The target is a bacterial transcriptional regulator of the Fur family, with this sequence: MKFSKQRELILNYILNSHEHLTADTIYADLKKDNPELSLGTVYRNLTKLTEIGAIKKVSLPNQVDKFDKNLDPHAHFICDECGSITDINIPGIDEFLDKVSKDDGISIRKYDLTLNGTCKKCKNKK

The starting binder is a 114-residue nanobody: QVQLQESGGGLVQAGGSLRLSCAASGSSLPMIRAGWYRQAPGKQREFVAISTDIDTIYAGSVKGRFTISRDNAKNTVYLQMNSLEPEDTAVYYCNVQLLSTEYWGQGTQVTVSA

Co-folded model of the target and the binder:
Amino acid sequence: MKFSKQRELILNYILNSHEHLTADTIYADLKKDNPELSLGTVYRNLTKLTEIGAIKKVSLPNQVDKFDKNLDPHAHFICDECGSITDINIPGIDEFLDKVSKDDGISIRKYDLTLNGTCKKCKNKK
Amino acid sequence: QVQLQESGGGLVQAGGSLRLSCAASGSSLPMIRAGWYRQAPGKQREFVAISTDIDTIYAGSVKGRFTISRDNAKNTVYLQMNSLEPEDTAVYYCNVQLLSTEYWGQGTQVTVSA
Repeated sequence: MKFSKQRELILNYILNSHEHLTADTIYADLKKDNPELSLGTVYRNLTKLTEIGAIKKVSLPNQVDKFDKNLDPHAHFICDECGSITDINIPGIDEFLDKVSKDDGISIRKYDLTLNGTCKKCKNKK
Repeated sequence: QVQLQESGGGLVQAGGSLRLSCAASGSSLPMIRAGWYRQAPGKQREFVAISTDIDTIYAGSVKGRFTISRDNAKNTVYLQMNSLEPEDTAVYYCNVQLLSTEYWGQGTQVTVSA
């Protein structure tokens, strides 16, 4: 795959970020020093970077897509009331699974976990 | 308790070669993404090479000269750097993702003299 200067620019921006980013945020920040950059170009490159496994796309109902350097967060929360799907950080899960790996003599490359319940917004409705 | 140990940096003349290694200890979890990044003085950190389960990605400035590889049995990632140029001078950082957690090495200095 040929790697364009614009794709490299976008990847470096994401790799130096600490949060989930939207295409609009990436575009707004990068356009300041790259006036020829278009939002369409940003989207195309984010799609390609996701396809090759360099970044992850997080798609939530009724929300814009977000992009993150962390691959495959395999814990998702689904709100039973509004249907929102969010990534959940489970502190210590990697250490727990490392111990399981050692105890059972297996190698764990992936896990999937779905949590169902009521999200913060729905919990706070009167 | 996961630690990344980088080695292989140093001073080399232009045109020379270095091989960086980065070993992950303290975990038996496999690397799902591993990479090398670099930061020159006064510049932002930039990716050099990234190895995923699907593809291997190189920065345009190093393609054809650098090769990333992994030894998954040893949880070690390597960067073979050939045809080094003074512009390659930087602190090189290894970065790996083990399941849901990203780890960074301390960095190793690479200096390429003219």

The site combines a helical stretch around target L11 and L15, a patch around I52 and A54, the basic residues K56, K69 and R109, and an acidic helix carrying D94 and D98. At the start, the nanobody's framework covers the L15 region, CDR2 rests on target I52, and CDR1 and CDR3 both reach the acidic helix. Numbering is sequential along each chain and follows no antibody scheme.

Every structure and outcome here comes from a computer prediction, with no assay behind it. Each variant is built on, and compared with, the best design so far: the incumbent.

## Variant 1: D53W

The CDR2 mutation D53W is predicted to be tolerated, with no gain over the starting design. Aspartate forms a salt bridge with target R109, whereas tryptophan lies against that arginine. Aromatic rings often pair well with arginine, so one interaction may compensate for the other.

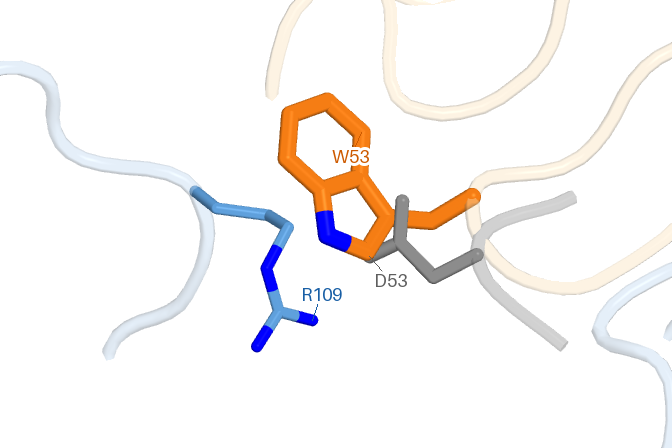
D53W beside target R109, with the old side chain in gray, the new one in orange and the target in blue. The close-ups each come from a single predicted structure, whose polar contacts are dashed; the text counts only contacts that most of the models share.

## Variant 2: I54S

Also in CDR2, I54S leaves the ranking about level and is not kept. Both isoleucine and the smaller, polar serine contact target I52, suggesting that a large hydrophobic side chain is optional here.

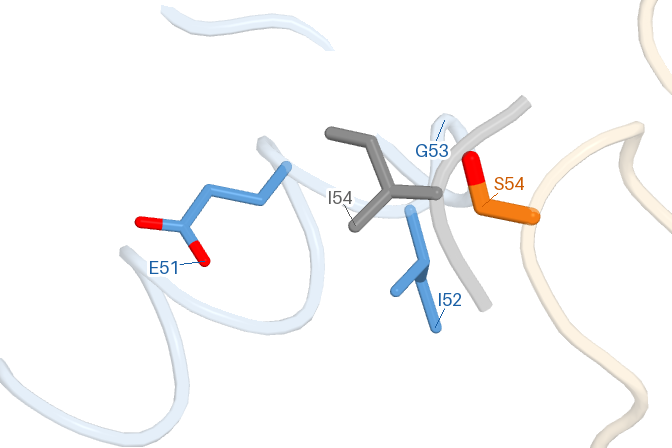
I54S with target E51, I52 and G53.

## Variant 3: L99D and S100H

Together, the CDR3 mutations L99D and S100H make little difference to predicted affinity. Binder L99 nestles among target D94, L97 and R109 through Y111; aspartate instead hydrogen-bonds to target S107 and the I108 backbone. Histidine trades serine's bonds to target D94 and Y111 for packing and a bond to D98.

The pose shifts, and binder S28 loses its bonds to target D98. This looks like an alternative arrangement of similar quality, and the incumbent stays.

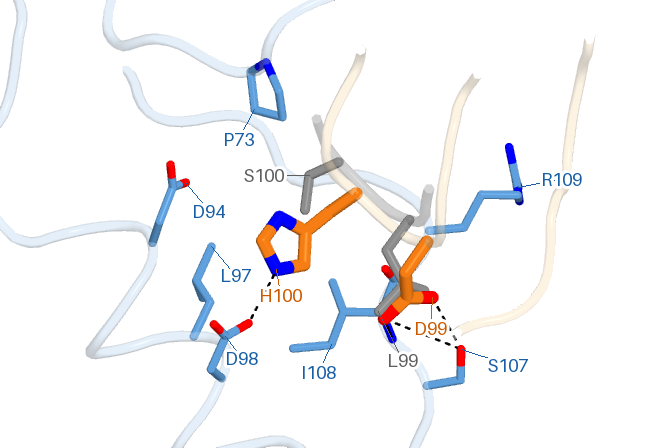
L99D and S100H near target D94, D98, S107 and I108, with the old binder overlaid on the new pose.

## Variant 4: S28Y and R33E

Combining S28Y and R33E in CDR1 is predicted to impair binding. Tyrosine keeps the backbone bond to target D98 and reaches S101 and K102, but serine's side-chain bond is gone. Binder R33 bonds to the backbone of target A54 and K69 and leans on L71, while glutamate only grazes G53.

A carboxylate cannot donate hydrogen bonds to backbone carbonyls, which may explain the decline, although either mutation could be responsible. Both are dropped.

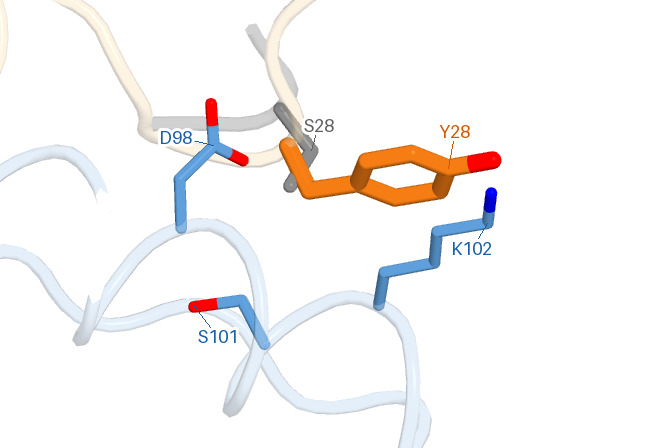
S28Y with target D98, S101 and K102.

## Variant 5: R33K

R33K, alone in CDR1, ranks alongside the incumbent. Lysine preserves the bonds to the backbone of target A54 and K69, as well as the contact with L71. Another long, positive hydrogen-bond donor apparently does the same job, and arginine stays.

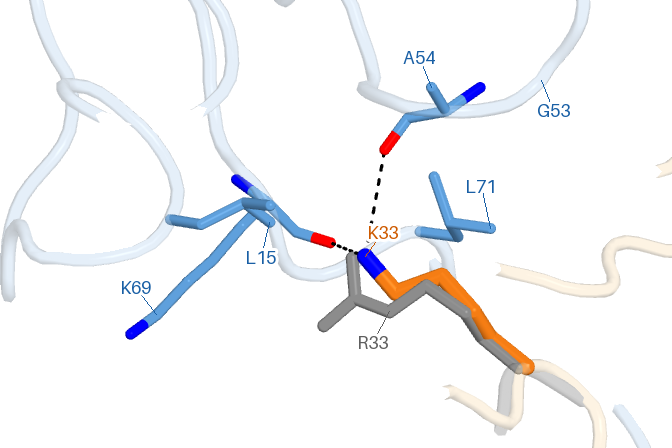
R33K with target A54, K69 and L71.

## Variant 6: L99K

The calculation is indifferent to L99K in CDR3. Lysine touches fewer target residues than leucine, but contacts L97 and I108 and bonds to the I108 backbone. Binder P30 meanwhile loses contact with target I108 and R109. Lysine's long carbon chain may partly stand in for leucine, but the mutation is not adopted.

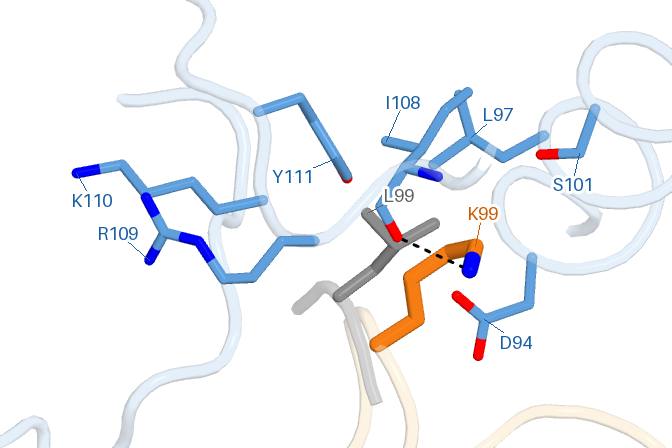
L99K among target L97, I108, R109 and Y111.

## Variant 7: I54L and E102D

With I54L in CDR2 and E102D in CDR3, predicted affinity increases. Leucine rests on target I52 just as isoleucine does. Binder E102 has a salt bridge with target K69, and the shorter aspartate pairs with both K56 and K69. Elsewhere, binder R33 switches a backbone partner from target A54 to G53, and binder P30 leaves target I108 and R109.

Better charge pairing is a plausible cause, but the two mutations are not tested separately. Both pass into the new incumbent.

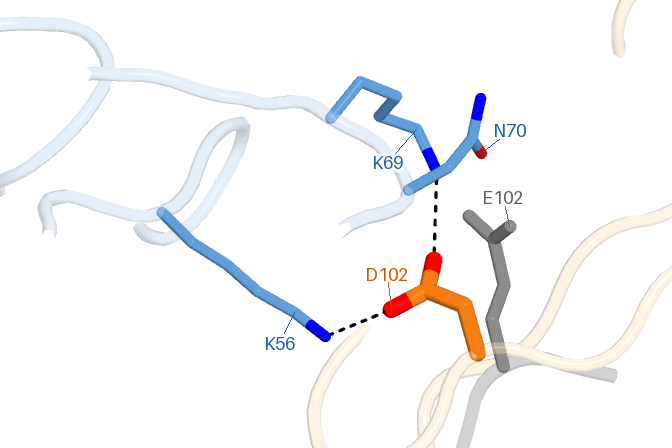
E102D with target K56, K69 and N70.

## Variant 8: D53W and S100Y

Pairing D53W in CDR2 with S100Y in CDR3 is disfavored by the calculation. Tryptophan gives up the salt bridge and hardly reaches target R109. In the current incumbent, binder S100 bonds through its backbone to target K56 and sits against H74 and Y111; tyrosine moves to target D94 and L97.

The bulky ring may suit this loop poorly, though the lost salt bridge could contribute. Neither mutation is kept.

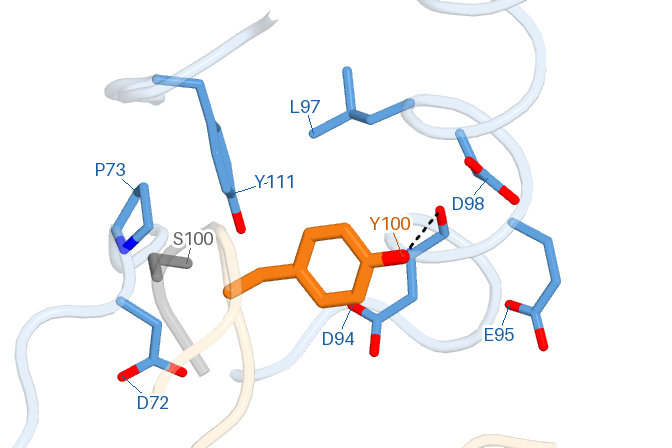
S100Y near target D94, L97 and Y111.

## Variant 9: D53W and Q97Y

D53W with the CDR3 mutation Q97Y is predicted to be neutral. Tryptophan replaces the salt bridge with packing against target G53, L71 and R109. Binder Q97 only brushes target K56, whereas tyrosine lies along L71, D72 and P73. The added contact surface brings no evident benefit, so the incumbent stands.

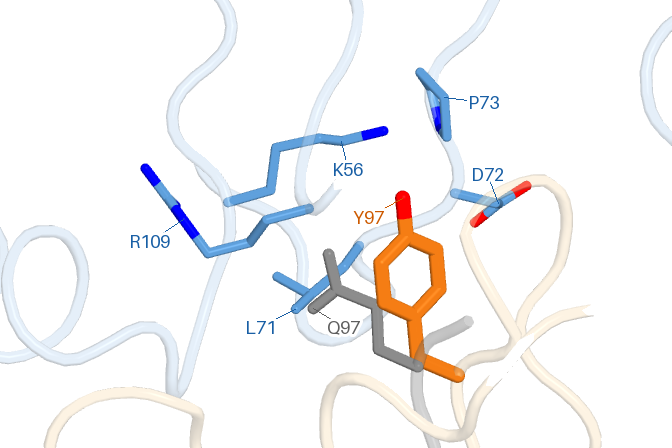
Q97Y with target K56, L71, D72 and P73.

## Variant 10: L54I and S100T

Reverting CDR2 with L54I while adding S100T in CDR3 ranks about the same, and neither is retained. Isoleucine still touches target I52, and threonine reproduces serine's contacts with target K56, H74 and Y111. This hints that leucine at binder position 54 is not essential to the earlier gain.

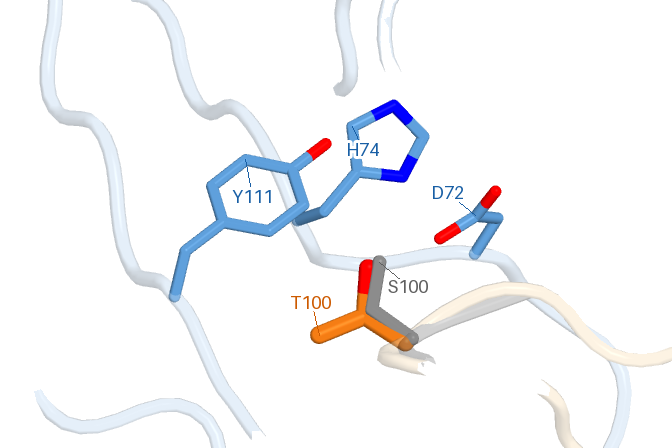
S100T with target D72, H74 and Y111.

## Variant 11: A59R

A59R, at the end of CDR2, is predicted to be severely damaging and is discarded. Alanine makes only glancing contact with target E8, and arginine merely skims E8 and N12 without forming a salt bridge. Farther away, binder Y37 loses contact with target K69 and binder R33 rearranges. These modest changes do not explain so large a drop.

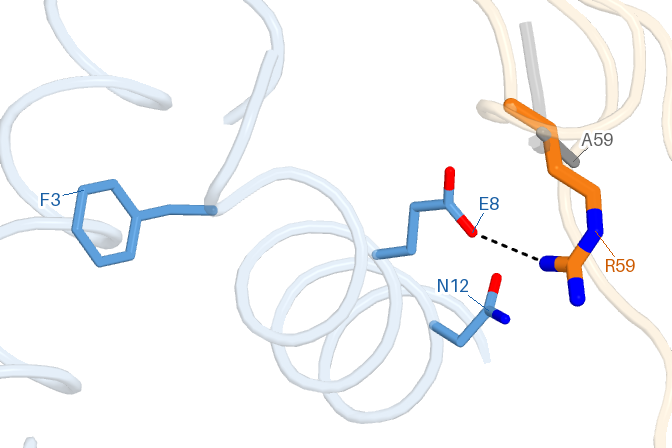
A59R near target F3, E8 and N12.

## Variant 12: I32L and R33M

The CDR1 pair I32L and R33M is predicted to be tolerated, without displacing the incumbent. Leucine keeps isoleucine's contact with target R109. Methionine loses arginine's bond to the target G53 backbone and scarcely touches the surface. It also removes a positive charge from beside target K56 and K69, so reduced repulsion may offset the lost bond.

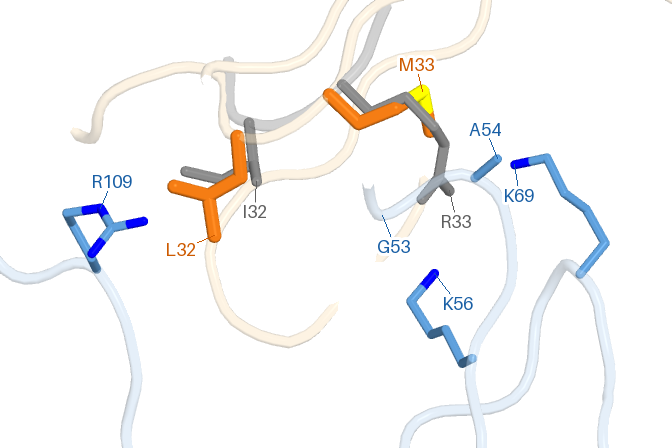
I32L and R33M with target G53, K56, K69 and R109.

## Variant 13: D102Q and Y103H

Predicted affinity holds steady with D102Q and Y103H in CDR3. Glutamine loses the salt bridges to target K56 and K69 but bonds through its backbone to D72. Histidine loses tyrosine's bond to target D94 and finds no stable partner.

New contacts from binder R33 and Q97 to target L71 may compensate. The incumbent stays, though its lysine salt bridges appear replaceable.

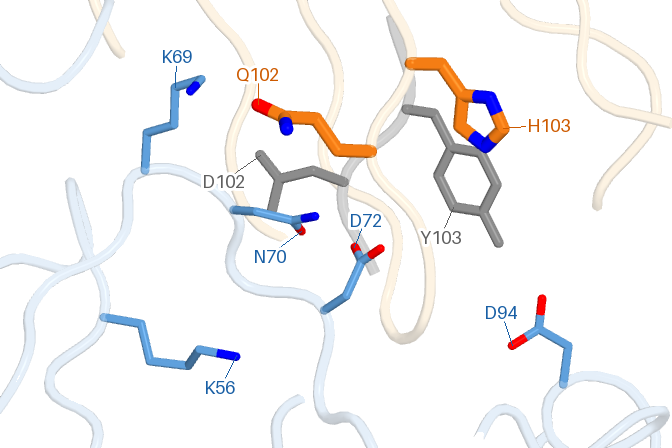
D102Q and Y103H with target K56, K69, D72 and D94.

## Variant 14: I32K

I32K in CDR1 ranks worse and is set aside. Isoleucine rests against target R109, whereas lysine bonds to that residue's backbone. Since leucine is tolerated here in variant 12, the cost may come from replacing a nonpolar side chain with a positive one next to an arginine.

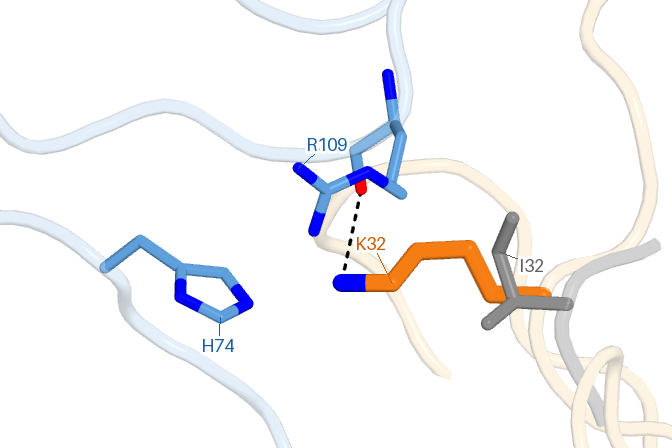
I32K with target H74 and R109.

## Variant 15: D53W

Tried alone on the current incumbent, D53W produces no clear change in predicted binding and is not kept. Packing against target G53 and R109 replaces the CDR2 salt bridge. This points to S100Y, alone or in combination with the tryptophan, as the liability in variant 8.

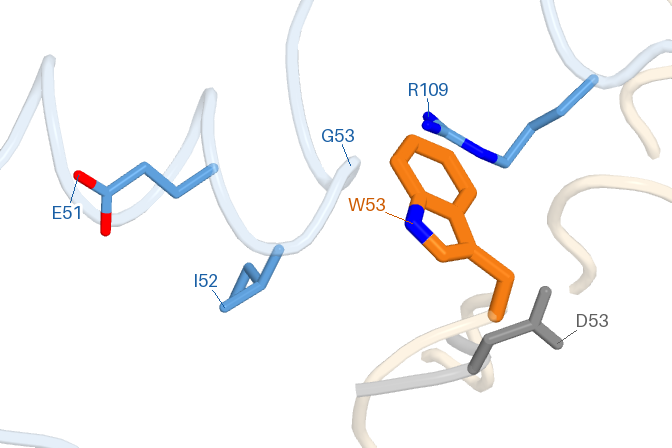
D53W with target I52, G53 and R109.

## Variant 16: S100T and Y103L

The CDR3 mutations S100T and Y103L come out level with the incumbent, which remains in place. Threonine leaves serine's target partners K56, H74 and Y111 and bonds to D94. Leucine loses tyrosine's bond to that same aspartate and makes no lasting contact. One bond to target D94 may be substituting for another.

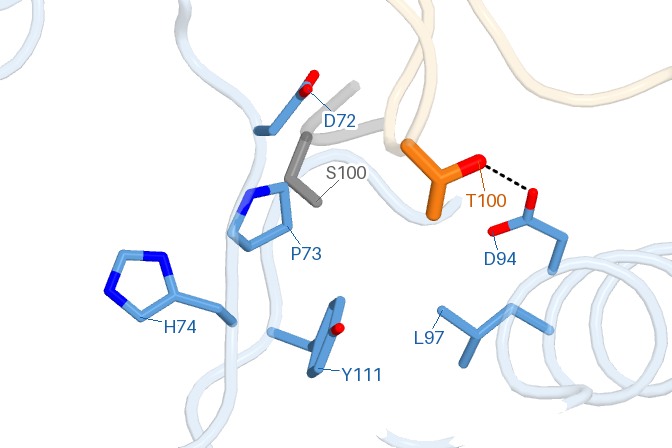
S100T near target H74, D94 and Y111.

## Variant 17: L29R

L29R in CDR1 is predicted to improve binding. Leucine lies against target D94 and D98 but cannot complement their charges. Arginine keeps that packing and forms salt bridges with both. Binder P30 also regains target I108 and R109, while binder S28 loses its side-chain bond to target D98.

The two aspartates sit about one helical turn apart, and a positive group spanning them probably explains the gain. L29R joins the incumbent.

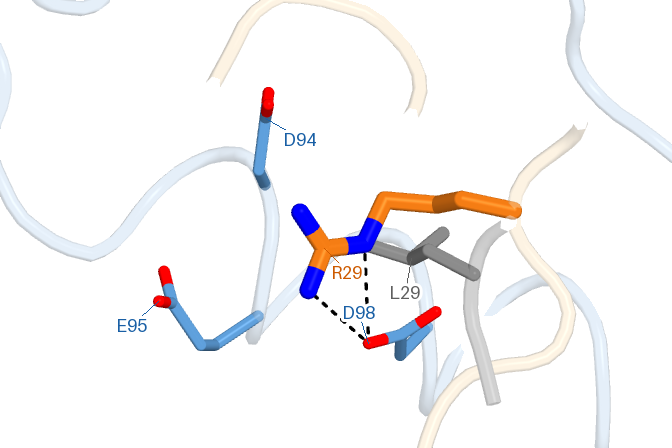
L29R with target D94, E95 and D98.

## Variant 18: I57K and Q97G

With I57K in CDR2 and Q97G in CDR3, predicted affinity decreases sharply. Lysine leaves isoleucine's partner, target I52, for F3, and glycine loses glutamine's contact with target K56. The binder gains contacts at the target's N-terminus, while its S27 and R29 lose their hold on target D98.

A charge at a hydrophobic contact, a more flexible CDR3, or both could be responsible. Neither mutation is carried forward.

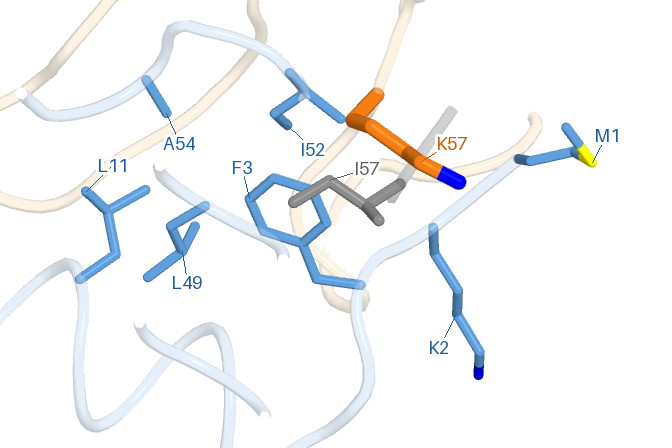
I57K with target F3, L11, I52 and A54.

## The final design

The best design is variant 17, carrying L29R, I54L and E102D: QVQLQESGGGLVQAGGSLRLSCAASGSSRPMIRAGWYRQAPGKQREFVAISTDLDTIYAGSVKGRFTISRDNAKNTVYLQMNSLEPEDTAVYYCNVQLLSTDYWGQGTQVTVSA

It ranks far better than the starting nanobody, and its interface is predicted with moderate confidence.

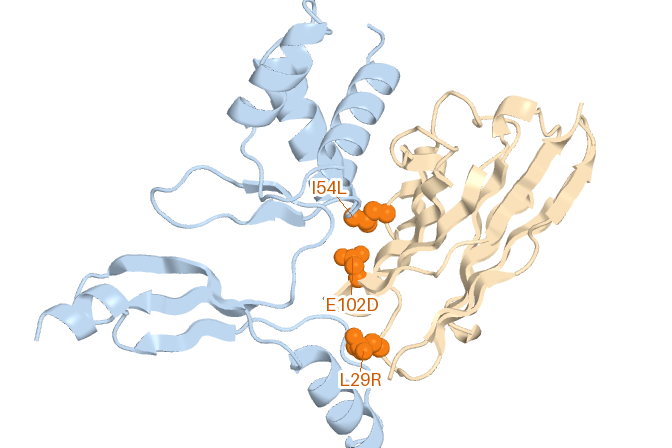
The final complex, with the target in pale blue, the binder in pale orange and the L29R, I54L and E102D side chains as orange spheres.

## What this target wants

The predictions most clearly favor arginine at binder position 29, facing target D94 and D98. Binder S27, S28, S100 and T101 add hydrogen bonds to the same acidic pair, and binder L99 packs beside them. Small hydroxyl side chains appear to suit position 100.

Opposite target K56 and K69, the favored design places aspartate at position 102, though its benefit is seen only together with I54L, and a variant with glutamine holds level. Binder L54 and I57 cover target I52, while framework Y37 and F47 cover target L15 and L11. Those aromatic contacts are part of the modelled interface but are untested by mutation.

Several binder positions offer latitude: 54 accepts serine, 53 can meet target R109 with aspartate or tryptophan, 99 accepts lysine, and 33 accepts lysine or, alongside I32L, methionine.

The predictions argue against lysine at position 32, where a nonpolar side chain fares better, and strongly against arginine in place of the small A59. They also disfavor S28Y with R33E, D53W with S100Y, and especially I57K with Q97G. Overall, they favor matching the target's acidic helix with positive charge while preserving the surrounding packing, and they show no gain from simply adding aromatic bulk.